Scientist: The target is the SMI1/KNR4 family protein SUKH-1, from the Terrabacteria group: MLKGYKVGIDDLFNQLGSIPGAKTGKGPRHPTQPANEIQKSIDDFLLSYPALRNDPGYVDFLEKYAGAYIENEDQTQIVDILGFSNVSTHIIDMEGPVVNEHGFLIFAQCIYSSIHDGKLTDSYEHDFAFSVTGAEGIYWISTTLHTQNQPFIFYAENFLQWLRNLISAGGIFERPHFK

The starting design is a 69-residue minibinder: SNLEAYAGKTFPEKLQVFLDEVDFYTSRYLIKLRRFGGKMTLEQLIELTTEYILTIIEVTEDFLEAAFG

Computed backbone of the complex, before any changes:
């Protein structure tokens, strides 16, 4: 019974998948690991980043889903929620450290674009991340602003709240003020 | 498990599960190429494409096992 109780990852992913332009992936999957070894790899990942266990909704996500993405109707925004294979290797640095140089583990990418003459132009990326130092919560970080200190904004208390915010907004994030 | 998604389903339903999974990974791969492909090195493009191909092989093997195994 979900009435009067917190909604879990499966119900939120069903709601997410109903958003126009959204696709969800059943998982977990990893391109170089057999299915019978993926859970051990997730367990090892969580041993490497034990603060992630403070977010049981995110742990459930890693164990059940391959990720999700939403492209809005005018294609000016994509939200890409990274599953275990992607978060453990990070797409921007396929062979680099999982944690960026500022101590953030990126789990989702939010890309904004303009459309000019039917073509995508000018892209900005603001990502969502966990802090690996054990501070709880989800931070919105800019990967477009090239500053000595990466700008960041506390955004949500945990992964399930982050998902609820995304669903409530219809699969779109309002751009933060990173000036 | 990955095979649990096929349990108790007819062949047309199993095929739809397979096609949906292929669509997810293919669409995600194409979005990454569209958004990042011009900024990637050849090594990064090869790695992204290899990950996609290996994933599709695994998805296909699961379907074949569930439908015909």
């Amino acid at each position: 019974m979900l009435k009067g109780y917190k909604v879990g990852i499966d119900d939120l992913f069903n709601q997410l998948g109903s958003i126009p332009g959204a696709k969800t992936g059943k998982g977990p999957r990893h391109p170089t690991q057999p299915a019978n070894e993926i859970q051990k790899s997730i367990d090892d990942f969580l041993l490497s980043y034990p603060a992630l266990r403070n977010d049981p909704g995110y742990v459930d996500f890693l164990e059940k889903y391959a990720g999700a993405y939403i492209e809005n109707e005018d294609q000016t925004q994509i939200v890409d929620i990274l599953g275990f294979s992607n978060v453990s290797t990070h797409i921007i640095d396929m062979e680099g450290p999982v944690v960026n140089e500022h101590g953030f583990l990126i789990f989702a990418q939010c890309i904004y674009s303009s459309i000019h003459d039917g073509k995508l132009t000018d892209s900005y990326e603001h990502d969502f991340a966990f802090s690996v130092t054990g501070a709880e919560g989800i931070y919105w970080i800019s990967t477009t602003l090239h500053t000595q200190n990466q700008p960041f904004i506390f955004y949500a208390e945990n992964f399930l709240q982050w998902l609820r915010n995304l669903i409530s907004a219809g699969g779109i994030f309002e751009r933060p003020h990173f000036k | 498990s990955n095979l649990e998604a096929y349990a108790g389903k007819t062949f047309p339903e199993k095929l739809q599960v397979f096609l949906d999974e292929v669509d997810f990974y293919t669409s995600r791969y194409l979005i990454k190429l569209r958004r990042f492909g011009g900024k990637m090195t050849l090594e990064q493009l090869i790695e992204l494409t290899t990950e996609y191909i290996l994933t599709i092989i695994e998805v296909t093997e699961d379907f074949l096992e569930a439908a015909f195994g």

How does it sit on the target?

Colleague: Every structure and binding effect here is computed rather than measured. The binder's second helix lays Phe24, Ser27, Arg28 and Ile31 across the target's strands, around Tyr69. Its third helix meets a target loop carrying Arg29 and Pro31.

Scientist: The first step is F24I, in the second helix, where Phe24 rests against target Lys23 to Gly25 and Ala66 to Ala68. Does it weaken binding?

Colleague: Yes, severely, in the prediction. The variant finds no reliable placement on the target. The two target glycines probably leave a flat patch of backbone that suits a ring better than a branched side chain.

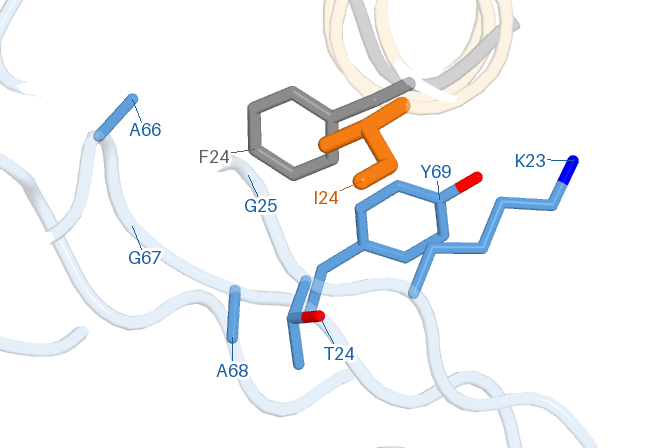
F24I, overlaid on the earlier pose near target Gly25 and Gly67, with the old side chain gray, the new one orange and target residues blue. These views use one predicted model apiece and draw its polar contacts as dashes; the discussion ignores those that don't recur across predictions.

Scientist: Binder Glu21 forms a salt bridge with target Arg29. How does E21K look for binding?

Colleague: Poor; predicted binding deteriorates, and the binder's position becomes uncertain. Reversing the charge near target Arg29 and Lys26 plausibly turns attraction into repulsion.

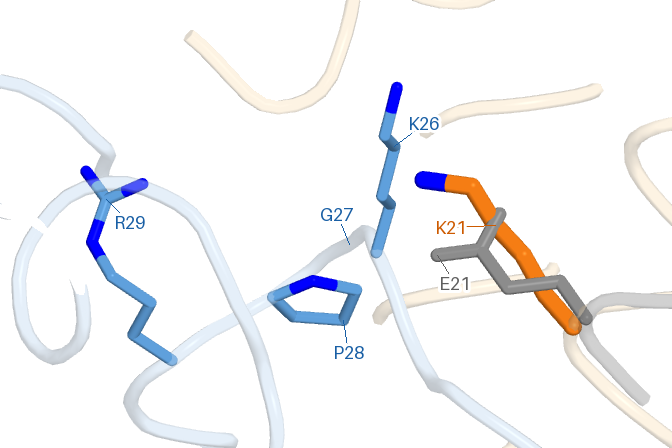
E21K beside the target loop from Lys26 to Arg29.

Scientist: Is F24Y, on the ring covering target Gly25 and Gly67, an upgrade?

Colleague: No, more of a predicted sidegrade, so the start remains the current lead. Tyrosine covers much the same patch, trading target Ala66 for Tyr69, while binder Arg28 loses its hydrogen bond to the Ala66 backbone. Keeping the ring seems to preserve the fit.

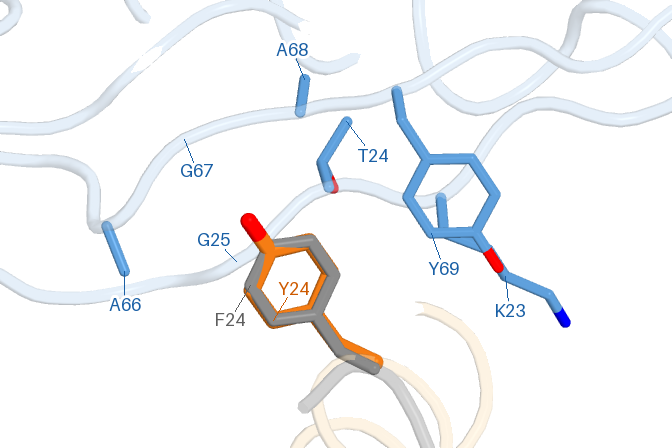
F24Y against target Lys23 to Gly25 and Ala66 to Tyr69.

Scientist: Further along that helix, Ile31 touches target Tyr69 and Ile78. Does I31F weaken binding?

Colleague: No, it strengthens it in the model, and this becomes the current lead. Phe31 keeps both neighbours and reaches target Ile111, so the larger ring probably fills that hydrophobic site better. Binder Glu21 also gains a hydrogen bond to the backbone of target Lys26.

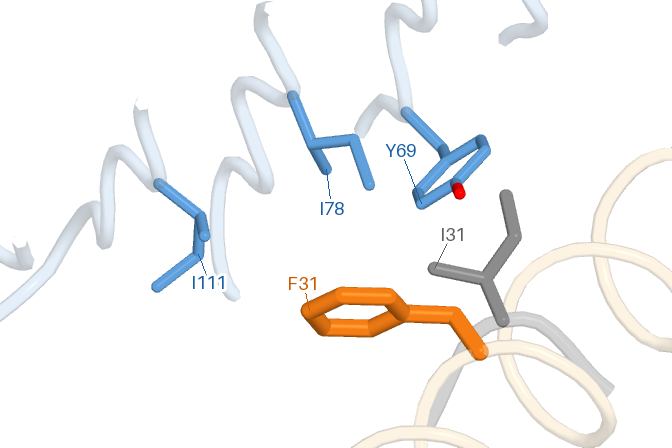
I31F among target Tyr69, Ile78 and Ile111.

Scientist: Next come F31V, K32H and D62W together. Phe31 occupies that site, Lys32 grazes target Asn86, and Asp62, in the third helix, pairs with target Arg29. How does the combination look?

Colleague: Very poor; computed binding falls sharply. Val31 only brushes its neighbours, His32 hardly reaches target Asp80, and Trp62 exchanges the salt bridge for contact with target Ala35. Lost packing and lost charge pairing could both contribute.

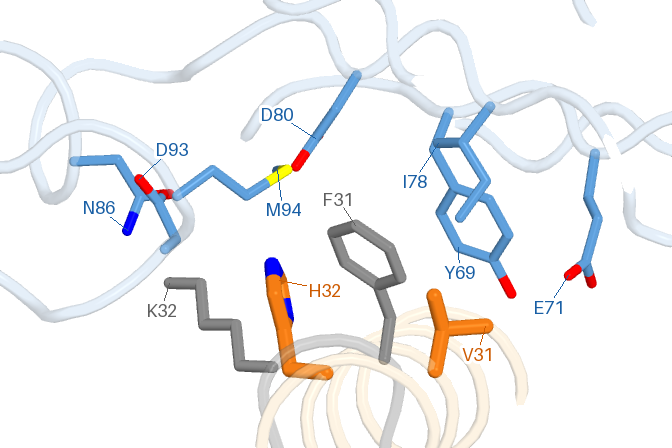
F31V and K32H near target Tyr69, Ile78, Asp80 and Asn86.

Scientist: Take N2S, F24Y and R35L. Asn2, in the first helix, contacts target Gly27 to Arg29, Phe24 covers the glycine patch, and Arg35 touches target Ile111 and pairs with Glu125. Is that an upgrade?

Colleague: No, a predicted downgrade. Ser2 hydrogen-bonds to target Arg29 and Tyr24 to the target's Ala66 backbone, while Leu35 keeps Ile111 without the salt bridge. Reduced loop contact at position 2 may matter, but this step cannot separate the three substitutions.

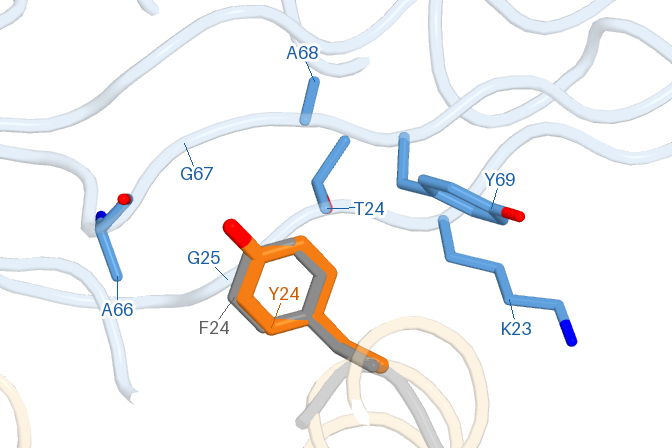
F24Y with target Gly25, Ala66, Gly67 and Tyr69.

Scientist: Does F24Q, replacing the ring on the glycine patch with an amide, weaken binding?

Colleague: Yes, the expected loss is large, and no dependable pose emerges. Flexible, polar glutamine presumably cannot supply the same broad, flat contact.

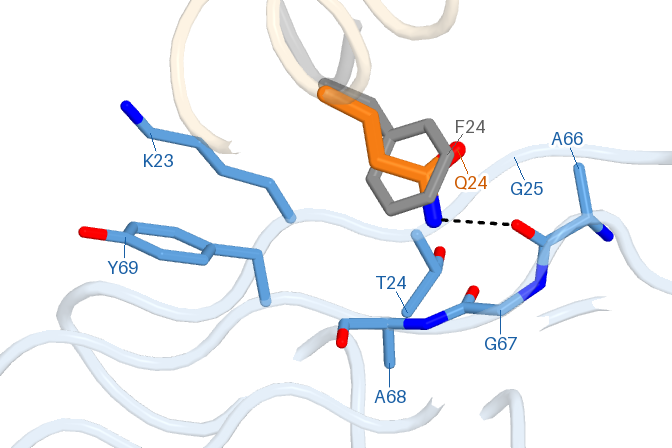
F24Q facing the target strands around Gly25 and Gly67.

Scientist: Binder Glu21 now lies against target Gly25 and Lys26, bonding to the latter's backbone. How does E21D look?

Colleague: Unremarkable, with modelled binding essentially unchanged. Aspartate loses the packing but retains the hydrogen bond and the negative charge. Given the lysine result, charge appears to matter more here than length.

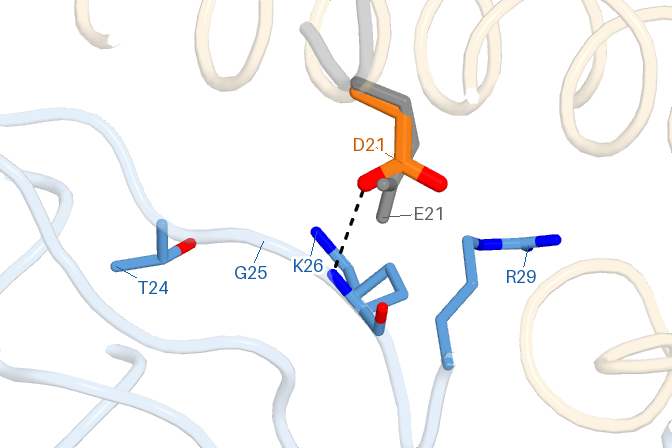
E21D near target Gly25, Lys26 and Arg29.

Scientist: Binder Phe24 spans target Lys23 to Gly25 and Ala66 to Tyr69. Is F24L an upgrade?

Colleague: No, a steep downgrade in predicted binding. Leucine holds only target Lys23, Ala68 and Tyr69, missing both glycines, and binder Glu21 lets go of target Lys26. Hydrophobicity alone seems insufficient, since only the aromatic residues have held up here.

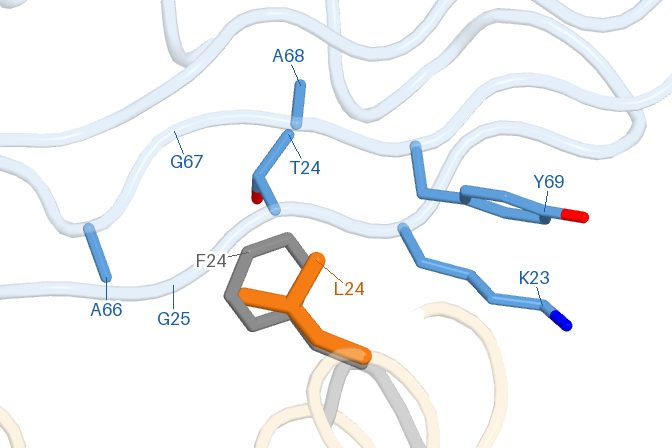
F24L beside target Lys23, Gly25, Gly67, Ala68 and Tyr69.

Scientist: Now F31V alone, where the ring meets target Tyr69, Ile78 and Ile111. Does it weaken binding?

Colleague: Yes, greatly, as modelled. Valine skims Tyr69 and Ile78 and loses Ile111, probably because it is too short. This substitution could by itself account for the earlier loss alongside K32H and D62W, though that doesn't show those two are harmless.

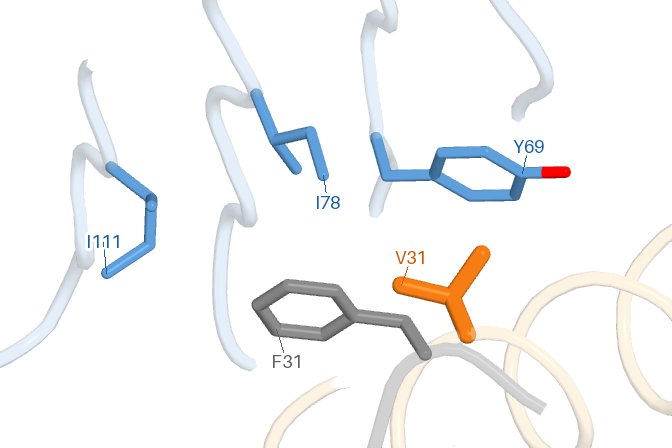
F31V with target Tyr69, Ile78 and Ile111.

Scientist: How does F31Y look, starting from those same three contacts?

Colleague: Neutral, with little predicted change, so phenylalanine stays. Tyr31 keeps target Tyr69 and Ile78 but not Ile111, and binder Phe36 picks up target Met94. Aromatic bulk may therefore count for more than the Ile111 contact itself.

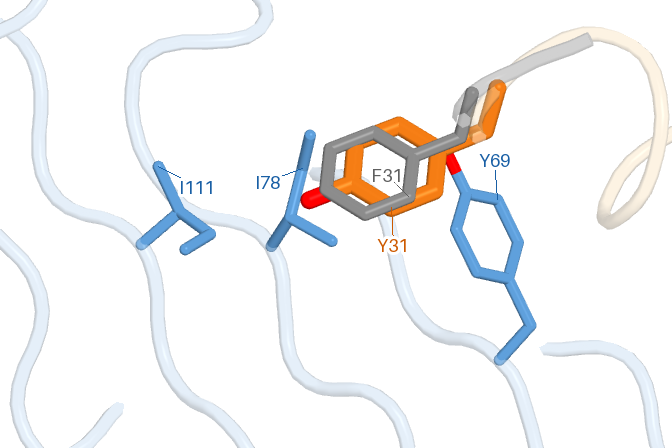
F31Y amid target Tyr69, Ile78 and Ile111.

Scientist: Consider N2Y, K32L and R34I. Asn2 lies along target Gly27 to Arg29, Lys32 just reaches target Asn86, and Arg34 forms a salt bridge with target Glu71. Is this set an upgrade?

Colleague: No, it is computed to be a downgrade. Tyr2 makes additional contacts with the loop, but neither Leu32 nor Ile34 engages the target consistently. Removing two positive charges near the target's acidic groups may be the cost, although neither change is isolated.

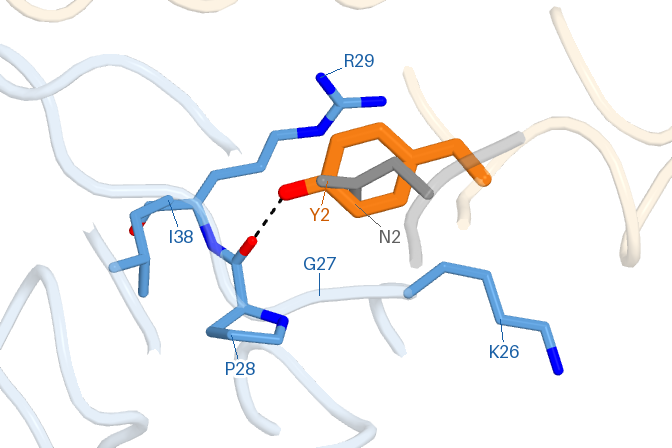
N2Y alongside target Lys26 to Arg29.

Scientist: Then N2D, R28Y and L54V. Asn2 has those loop contacts, and Leu54 grazes target Pro31. Arg28 leans on target Tyr69, pairs with Asp80 and hydrogen-bonds to Asn86. Do these weaken binding?

Colleague: Yes, by a wide predicted margin. Tyr28 retains Tyr69 and Asn86 but loses the salt bridge, and binder Lys32 pairs with Asp80 instead. Asp2 nearly leaves the loop, and Val54 remains marginal. Losing the arginine is a plausible cause, but the blame could be shared.

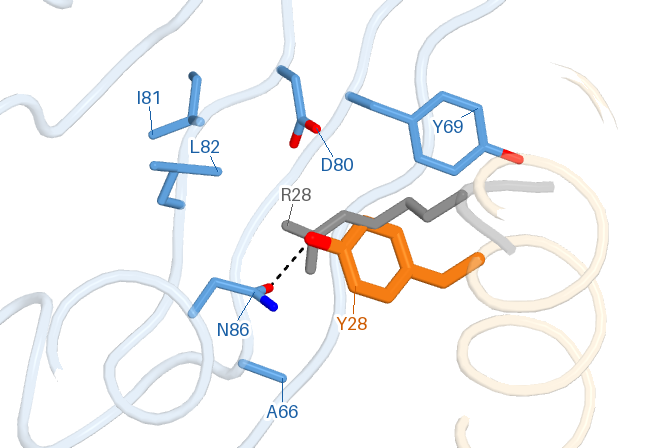
R28Y near target Tyr69, Asp80 and Asn86.

Scientist: How does R35L look by itself? That second-helix arginine touches target Ile111 and forms a salt bridge with Glu125.

Colleague: Promising: predicted binding improves, and R35L joins I31F in the current lead. Leucine nestles against both target residues, while binder Arg28, Phe31 and Lys32 gain contacts with target Asp80, including a salt bridge from Lys32. Those gains may outweigh the lost pair. The earlier setback with N2S and F24Y thus probably arose from those substitutions or from the combination.

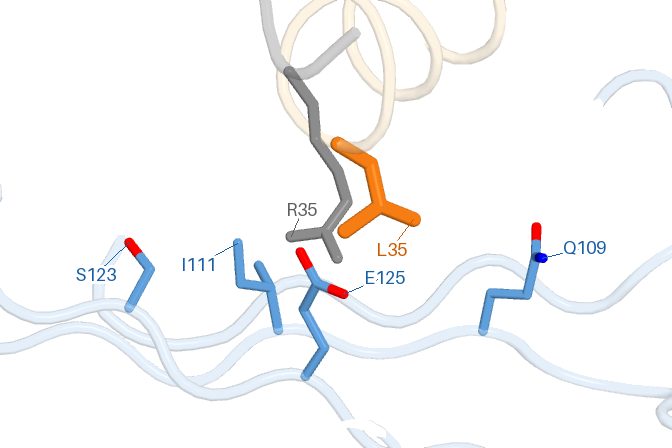
R35L beside target Ile111 and Glu125.

Scientist: Glu47, in the binder's third helix, has no lasting target contact. Is E47K an upgrade?

Colleague: No, the model makes it a sidegrade, and it isn't kept. Lysine reaches target Ile91, but that loop contact apparently adds little.

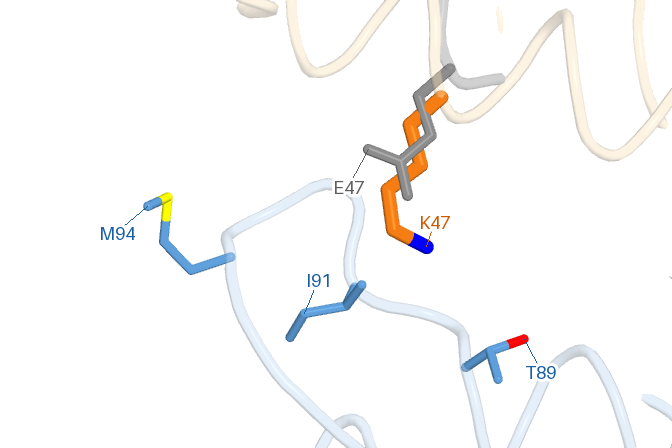
E47K near target Thr89, Ile91 and Met94.

Scientist: Now L35R, E51R and T55E. Leu35 sits against target Ile111 and Glu125. On the third helix, Glu51 touches target Pro31 and Ile91, and Thr55 brushes target Arg29 and Pro31. Does this trio weaken binding?

Colleague: No, it is predicted to strengthen it, and all three enter the current lead. The restored Arg35 pairs with target Glu125 and Asp127 and hydrogen-bonds to the backbones of Cys110 and His126. Arg51 bonds to the backbone of target Ser85, and both it and Glu55 rest on Pro31. Arginine at 35 has more partners than before, perhaps explaining why it suits this setting, but no single substitution can take the credit.

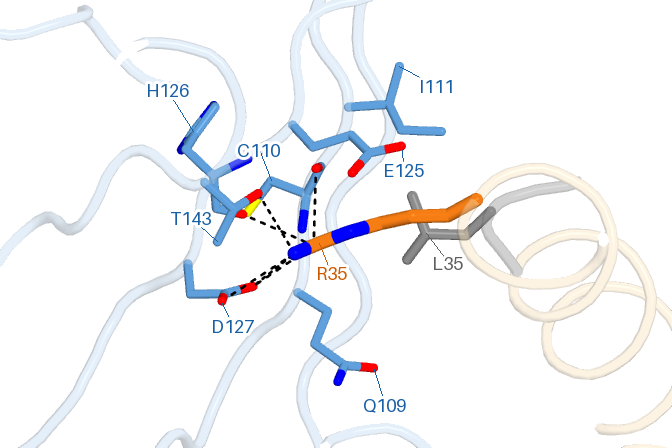
L35R among target Cys110, Ile111, Glu125, His126 and Asp127.

Scientist: How does R51Y look, replacing that arginine on target Pro31 and Ser85?

Colleague: Unremarkable; expected binding is about level, so Arg51 stays. Tyrosine contacts target Pro31, Ser85 and Ile91 and hydrogen-bonds to Ser85 and Asn86. The contacts don't explain why this richer network brings no gain.

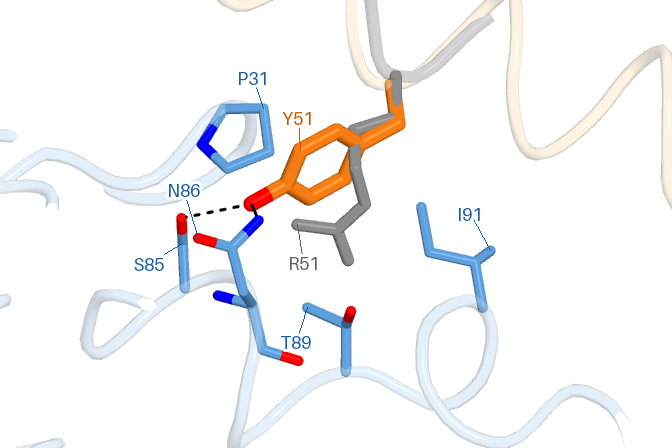
R51Y with target Pro31, Ser85, Asn86 and Ile91.

Scientist: Which design ranks best overall?

Colleague: The one carrying I31F, E51R and T55E, with Arg35 as in the start. Its predicted binding is far better than the starting design's, and its interface is modelled with confidence: SNLEAYAGKTFPEKLQVFLDEVDFYTSRYLFKLRRFGGKMTLEQLIELTTRYILEIIEVTEDFLEAAFG

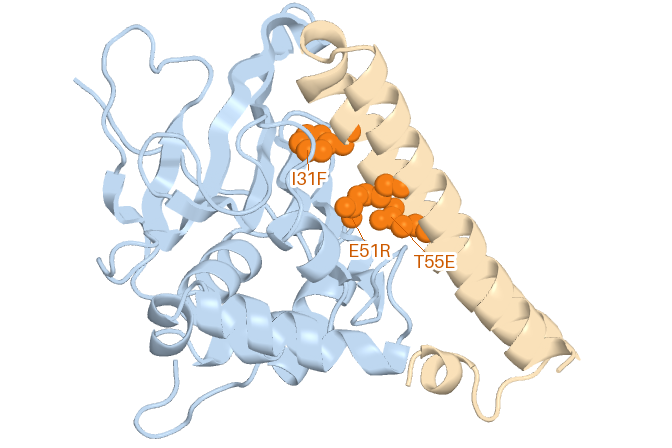
The final complex, with the target pale blue, the binder pale orange and the side chains that differ from the start as orange spheres.

Scientist: So what does this target want from a binder?

Colleague: The predictions favor two aromatic anchors on the second helix: position 24 over target Gly25 and Gly67, and position 31 against target Tyr69 and Ile78. Phenylalanine serves at both, and tyrosine is comparable as a single substitution.

Around them, they favor complementary charges. An acid of either length suits binder position 21, and the best design also offers Glu58 and Asp62 to target Arg29, and Arg28 and Lys32 to target Asp80, though those four are never varied alone. Position 35 depends on context: leucine wins as a lone change, while arginine does well alongside binder Arg51 and Glu55. Positions 47 and 51 tolerate the alternatives tried.

The predictions argue against aliphatic or amide side chains at 24, a short one such as valine at 31, and a positive charge at 21.